A minibinder for the phosphatase KdsC

We begin with a 70-residue minibinder that lays a loop, two strands and a helix against a largely helical patch of its target, 3-deoxy-D-manno-octulosonate 8-phosphate phosphatase KdsC. Every structure and every effect on binding here is computed rather than measured.

The target sequence is: MALATPINDPRLLDRLRQIRLLALDVDGVLTDGRLYFQADGVEIKAFHTQDGLGIKLLRRAGIQVALLTGRESSMVSHRAAALGIDHVFQSCEDKLATLRELCRRKNLSLEQVAYCGDDLPDLAAIQRAGIGITVPGAPPYIHALADWVTLRSGGHGAVREICDTLLEAQGHRDALVDTYLHVQH

The starting design is: MKLIEEMPLFRKKPRKLVFYLDEETNEYVVALQDEYGKLHPIDKKPNDGNESAYKELLELFKYFKKLFEQ

On the binder's strands, Leu32, His40 and Ile42 gather around target Tyr141. On its helix, Phe64, Leu67 and Phe68 cover target Leu120, Leu123 and Ala124. The loop is more polar: binder Arg11, Lys12 and Arg15 hydrogen bond to the target's backbone, and the first two form salt bridges. We compare each candidate with the best design so far and keep its substitutions only if it ranks higher.

With Lys12Asn installed in the loop, the design is predicted to be an equivalent binder. Lysine pairs with target Asp147 and bonds to the backbone of Ile126, Gln127 and Ala129, but lies near the target's positively charged Arg15. Asparagine simply rests against that arginine. Relief from repulsion may offset the lost bonds, as may new contacts from binder Leu9 and Arg15. We keep lysine.

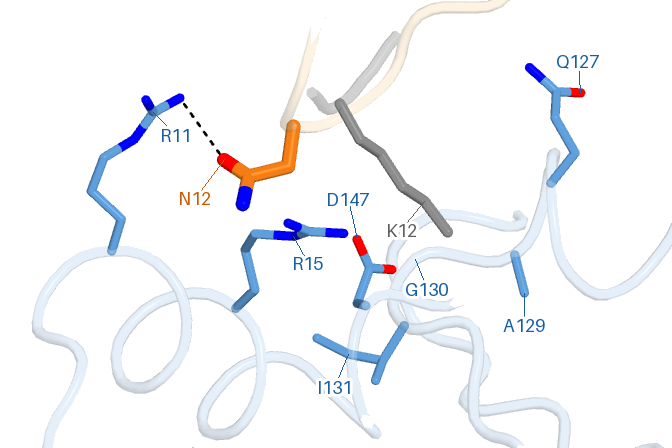
Lys12Asn is shown with the old side chain in gray, the new one in orange, and target residues including Arg15, Gln127 and Asp147 in blue. Here and below, any dashes link polar atoms that lie close in one sampled model; a bond that most other predictions lack is treated as absent in the text.

At the same position, Lys12Thr keeps predicted binding steady. Threonine cannot reproduce the salt bridge to target Asp147, and its own contacts are uncertain because the candidate has no reliable pose. Lysine stays, although two neutral replacements suggest that its charge brings little net benefit.

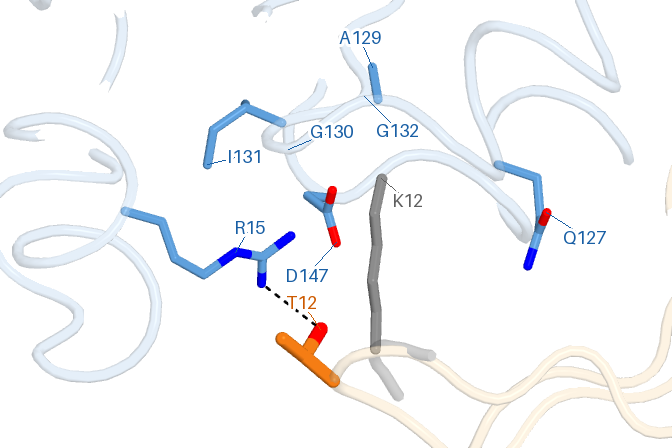
Lys12Thr appears beside target Arg15, Gln127 and Asp147.

For Asp34Phe, on the third strand, the affinity forecast goes down. Aspartate only grazes target Ala144, and the phenylalanine cannot be placed with confidence, so the contacts do not explain the loss. We leave Asp34 alone.

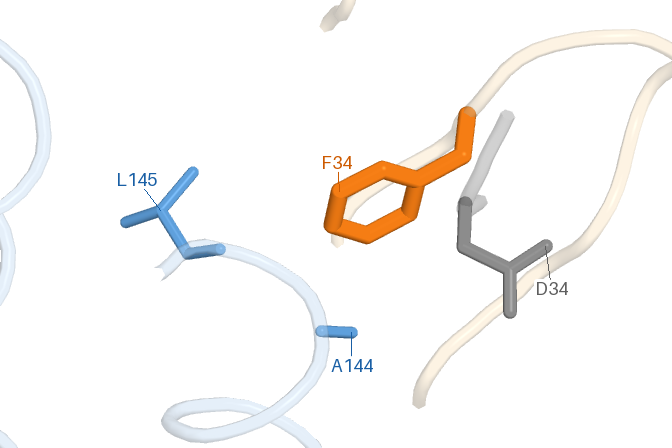
Asp34Phe is drawn with target Ala144 and Leu145.

The complex bearing His40Trp is predicted to be tighter than that of the best design so far. Histidine, on the fourth strand, lies against target Tyr141 and Ala144. Tryptophan keeps both and reaches Pro140 too. Its larger ring plausibly buries more of this nonpolar surface, outweighing a lost contact between binder Leu67 and target Ala124. We carry Trp40 forward.

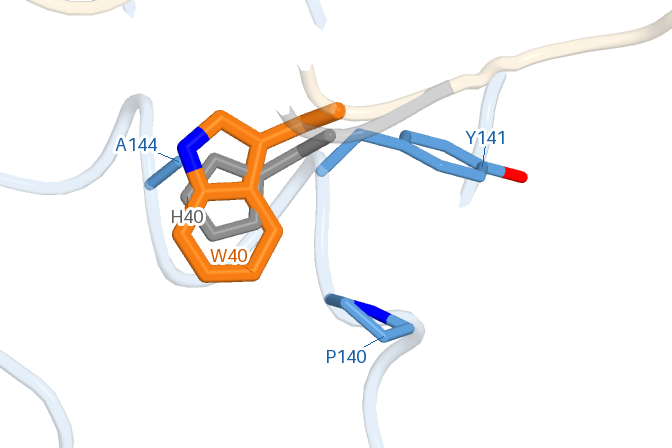
His40Trp faces target Pro140, Tyr141 and Ala144.

With Phe68Leu in the helix, we expect an equally good binder. Phenylalanine touches target Leu123, Ala124 and Gln127; leucine retains only Leu123, along with the backbone hydrogen bond to Arg128. Meanwhile binder Leu67 regains target Ala124, so a neighbor may be compensating for the smaller side chain. Phe68 remains.

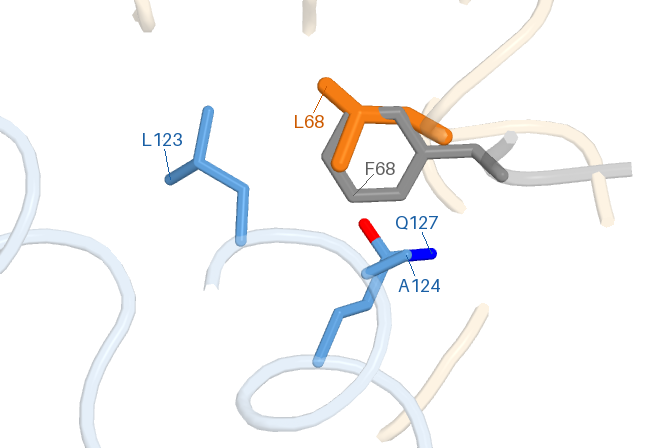
Phe68Leu is seen with target Leu123, Ala124 and Gln127.

Back in the binder's loop, Arg15Ala lowers predicted binding. Arginine leans on target Leu145 and hydrogen bonds to the backbone of Ala144 and Leu145. The alanine candidate has no dependable pose, but a methyl group offers little surface and no hydrogen bonds, which could account for the drop. We set it aside.

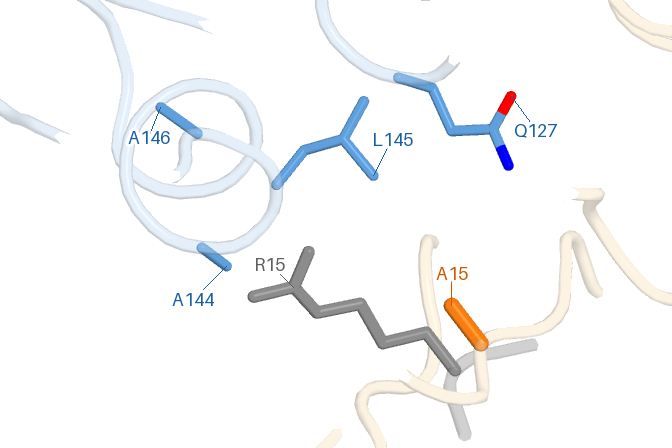
Arg15Ala is shown near target Gln127, Ala144 and Leu145.

For the pair Phe10Gln/Ile42Leu, computed affinity falls. Phe10, in the loop, only brushes target Gln127, while Ile42, on the fourth strand, sits against Tyr141. Neither replacement is reliably located. We might suspect the altered branching at position 42, but we cannot separate the two effects, and we keep neither substitution.

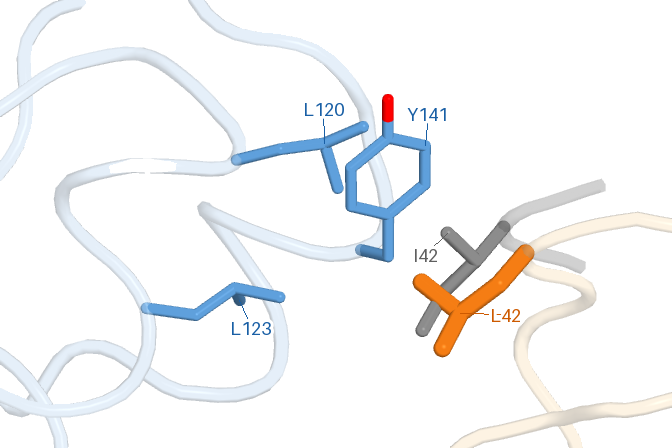
Ile42Leu, one substitution of the pair, appears with target Leu120, Leu123 and Tyr141.

The complex bearing Arg11Leu is modelled as looser than that of the best design so far. This loop arginine forms a salt bridge with target Glu111, rests on Arg128 and bonds to its backbone, while its own backbone bonds to Gln127. Leucine's placement is unclear, but a bulky hydrocarbon may suit this polar setting poorly. We pass it over.

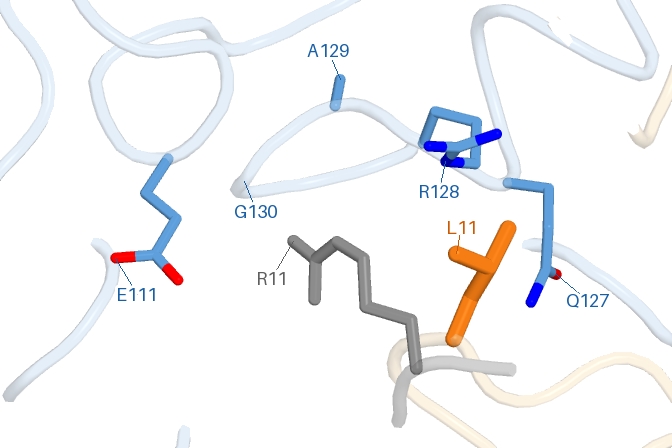
Arg11Leu is drawn beside target Glu111, Gln127 and Arg128.

With Ile42Trp installed, the design is predicted to be a far inferior binder. Isoleucine fits against target Tyr141, whereas the tryptophan candidate finds no convincing pose. Perhaps there is no room for a double ring here, even though one is welcome two residues away on the same strand. Ile42 stays.

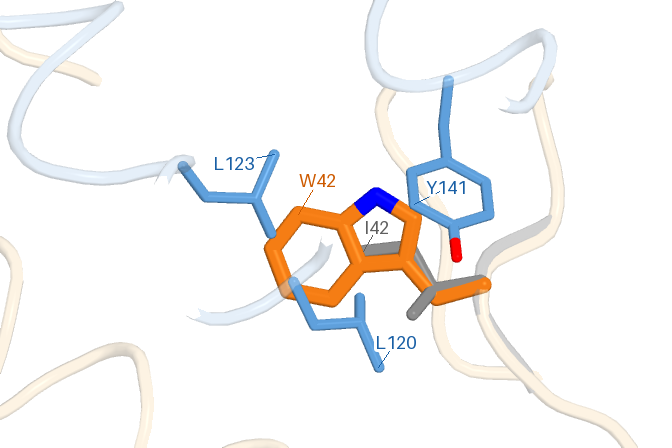
Ile42Trp is laid onto the earlier design's pose, beside target Leu120, Leu123 and Tyr141.

Together, Ile42Phe/Phe68Asp sharply lower predicted binding. They replace the isoleucine on target Tyr141 and the ring on Leu123, Ala124 and Gln127, and the new arrangement is uncertain. Crowding at 42 could be responsible, and so could the cost of drawing a charged aspartate out of water onto a nonpolar patch. Both are dropped.

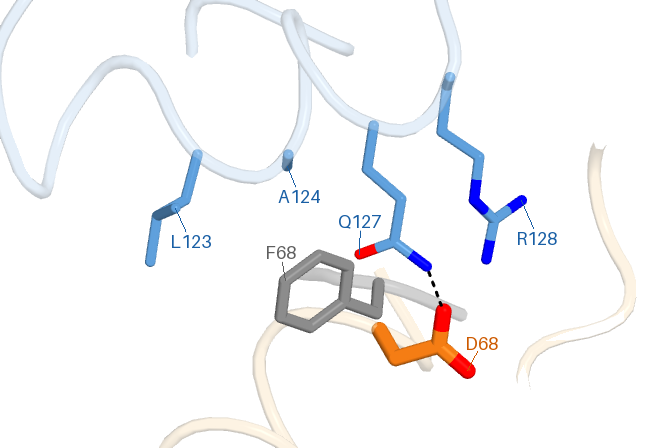
Phe68Asp, from this pair, is shown with target Leu123, Ala124, Gln127 and Arg128.

For binder Arg15Val, the affinity prediction points down. We have no trustworthy pose, but valine's side chain cannot make arginine's bonds to the backbone of target Ala144 and Leu145. Like alanine, it may be too short to compensate through packing. We do not keep it.

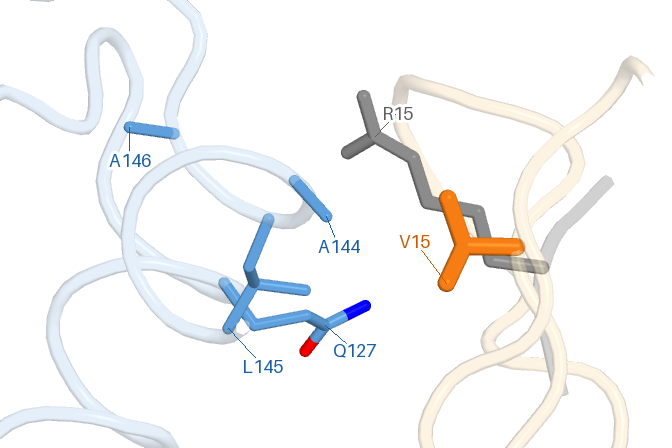
Arg15Val appears near target Ala144, Leu145 and Ala146.

The complex bearing Arg11Gly is expected to be tighter than that of the best design so far. Glycine gives up the salt bridge to target Glu111 and hardly meets Gln127 and Arg128. Elsewhere, binder Arg15 gains a hydrogen bond to target Gln127, and binder Phe68 loses its backbone bond to Arg128. Since leucine fares worse here, removing the charge seems an insufficient explanation. Glycine allows unusual backbone angles and may let the loop settle more comfortably. We carry it forward.

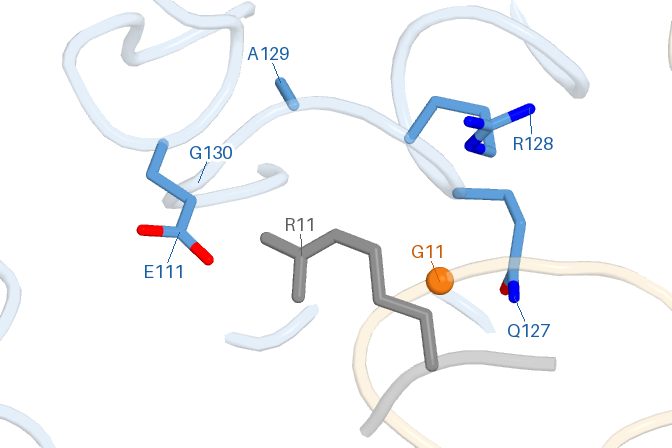
Arg11Gly is seen with target Glu111, Gln127 and Arg128.

With Phe64Leu in the helix, the prediction is a superior binder. Phenylalanine presses on target Leu120 and Leu123, which leucine only skims, and binder Gln70 picks up a contact with target Asp94. A smaller side chain may let the helix seat better, even while making less contact itself. Leu64 joins the best design so far.

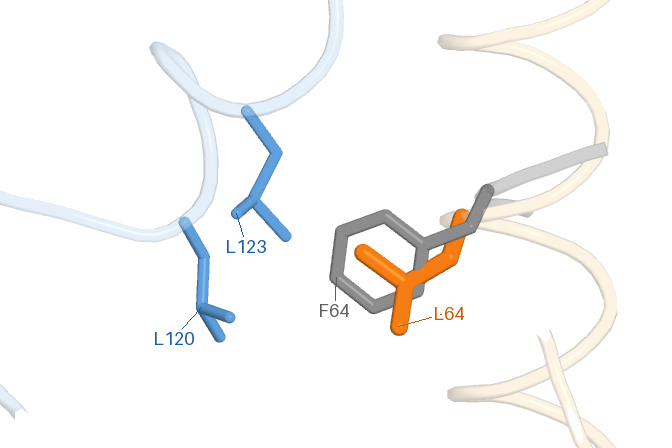
Phe64Leu is drawn opposite target Leu120 and Leu123.

In combination, binder substitutions Arg15Phe/Leu64Val raise predicted binding. At 15, hydrogen bonds to target Gln127 and the Leu145 backbone give way to a ring lying on Ala144 and Leu145. Binder Lys13 now bonds to the backbone of those two residues and touches Leu145, apparently taking over arginine's polar role. Valine at 64, like leucine, scarcely reaches target Leu120 and Leu123. The ring may supply packing that alanine and valine at 15 lack, but neither substitution is tested alone, so the credit belongs to the pair. We keep both.

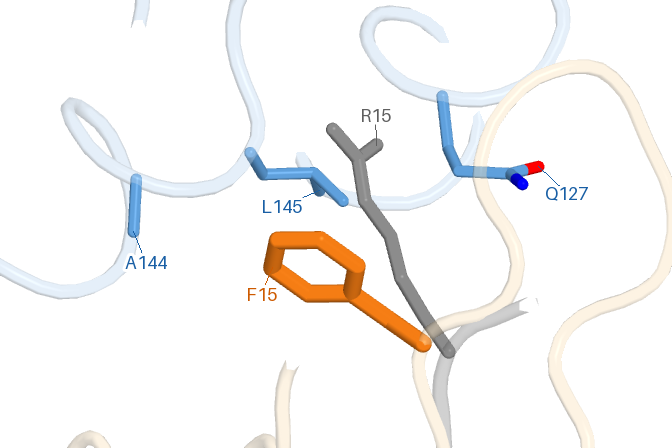
Arg15Phe, one of the two substitutions, is shown with target Gln127, Ala144 and Leu145.

For Lys12Arg, computed affinity is flat. Arginine loses lysine's salt bridge to target Asp147 and bonds to the backbone of Ala129 and Gly130 instead of Ile126 and Ala129. It also lies against the target's Arg15, so the like charges remain close. This looks like an even trade, and lysine stays.

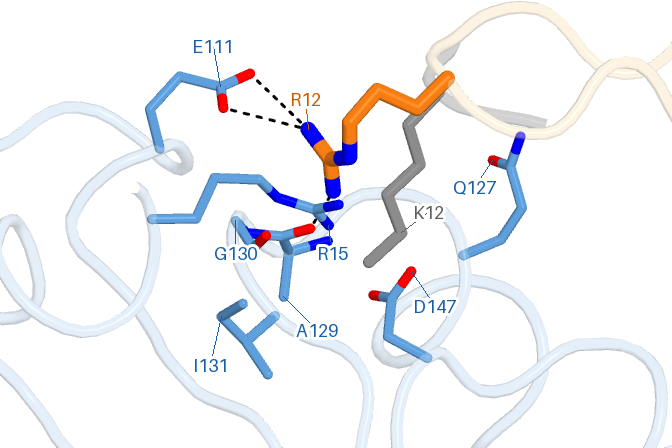
Lys12Arg appears among target Arg15, Ala129, Gly130 and Asp147.

The complex bearing Leu67Ala is predicted to be about as tight as that of the best design so far. This helix leucine now rests on target Pro121, whereas alanine makes only glancing contact with Asp94, Leu96 and Ala124. Binder Leu32 gains target Leu123, and a backbone bond to target Gln127 is lost at binder Phe10 but gained at Lys12. These shifts may cancel. We retain leucine.

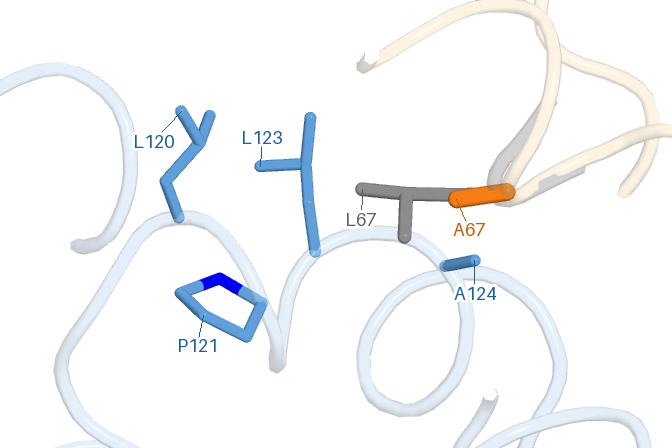
Leu67Ala is seen beside target Leu120, Pro121 and Ala124.

With Leu67Arg installed, we expect a comparable binder. Arginine exchanges the contact with target Pro121 for a hydrogen bond to the backbone of Glu93. Binder Leu32 again gains target Leu123, and binder Phe10 loses its bond to Gln127. Tolerance of such different side chains suggests that position 67 lies at the rim of the interface. Leucine stays.

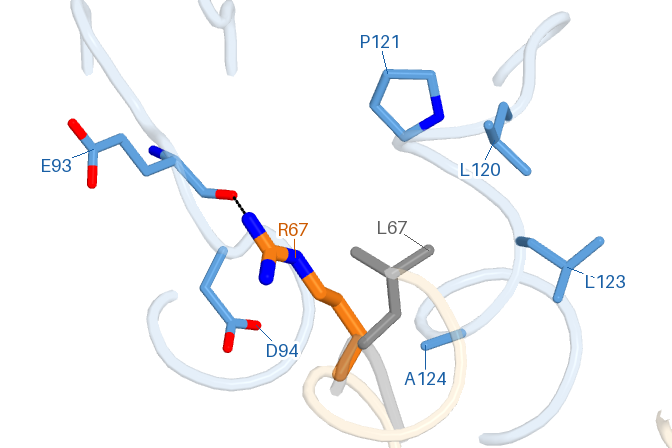
Leu67Arg is drawn with target Glu93, Asp94 and Pro121.

The best design overall is therefore the one carrying Arg11Gly/Arg15Phe/His40Trp/Phe64Val relative to the start. It is predicted to bind far better than the starting design, and its interface is modelled with confidence.

Its sequence is: MKLIEEMPLFGKKPFKLVFYLDEETNEYVVALQDEYGKLWPIDKKPNDGNESAYKELLELFKYVKKLFEQ

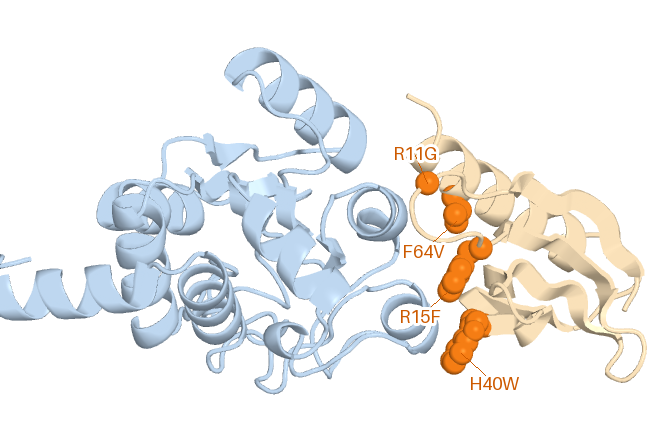
The whole final complex has the target in pale blue and the binder in pale orange, with side chains that differ from the start as orange spheres.

So what does this target want from a binder? The predictions favor well-fitted hydrophobic side chains on two of its helices. Around target Pro140, Tyr141, Ala144 and Leu145, that means tryptophan at binder position 40, supported by Leu32 and Ile42, with phenylalanine at 15, which we see only together with Val64. On target Leu123 and Ala124 it means phenylalanine at 68, though leucine serves about as well, and nearby at 64 an aliphatic residue smaller than phenylalanine.

In the binder's loop, the predictions favor glycine at 11, with Lys12 and Lys13 bonding to the target's backbone. Neither starting salt bridge appears essential, and positions 12 and 67 accept every replacement tried. The predictions argue against tryptophan at 42, alanine or valine at 15, leucine at 11 and phenylalanine at 34, and against the pairs Phe10Gln/Ile42Leu and especially Ile42Phe/Phe68Asp. Added bulk seems to pay only where the target has a surface ready to receive it.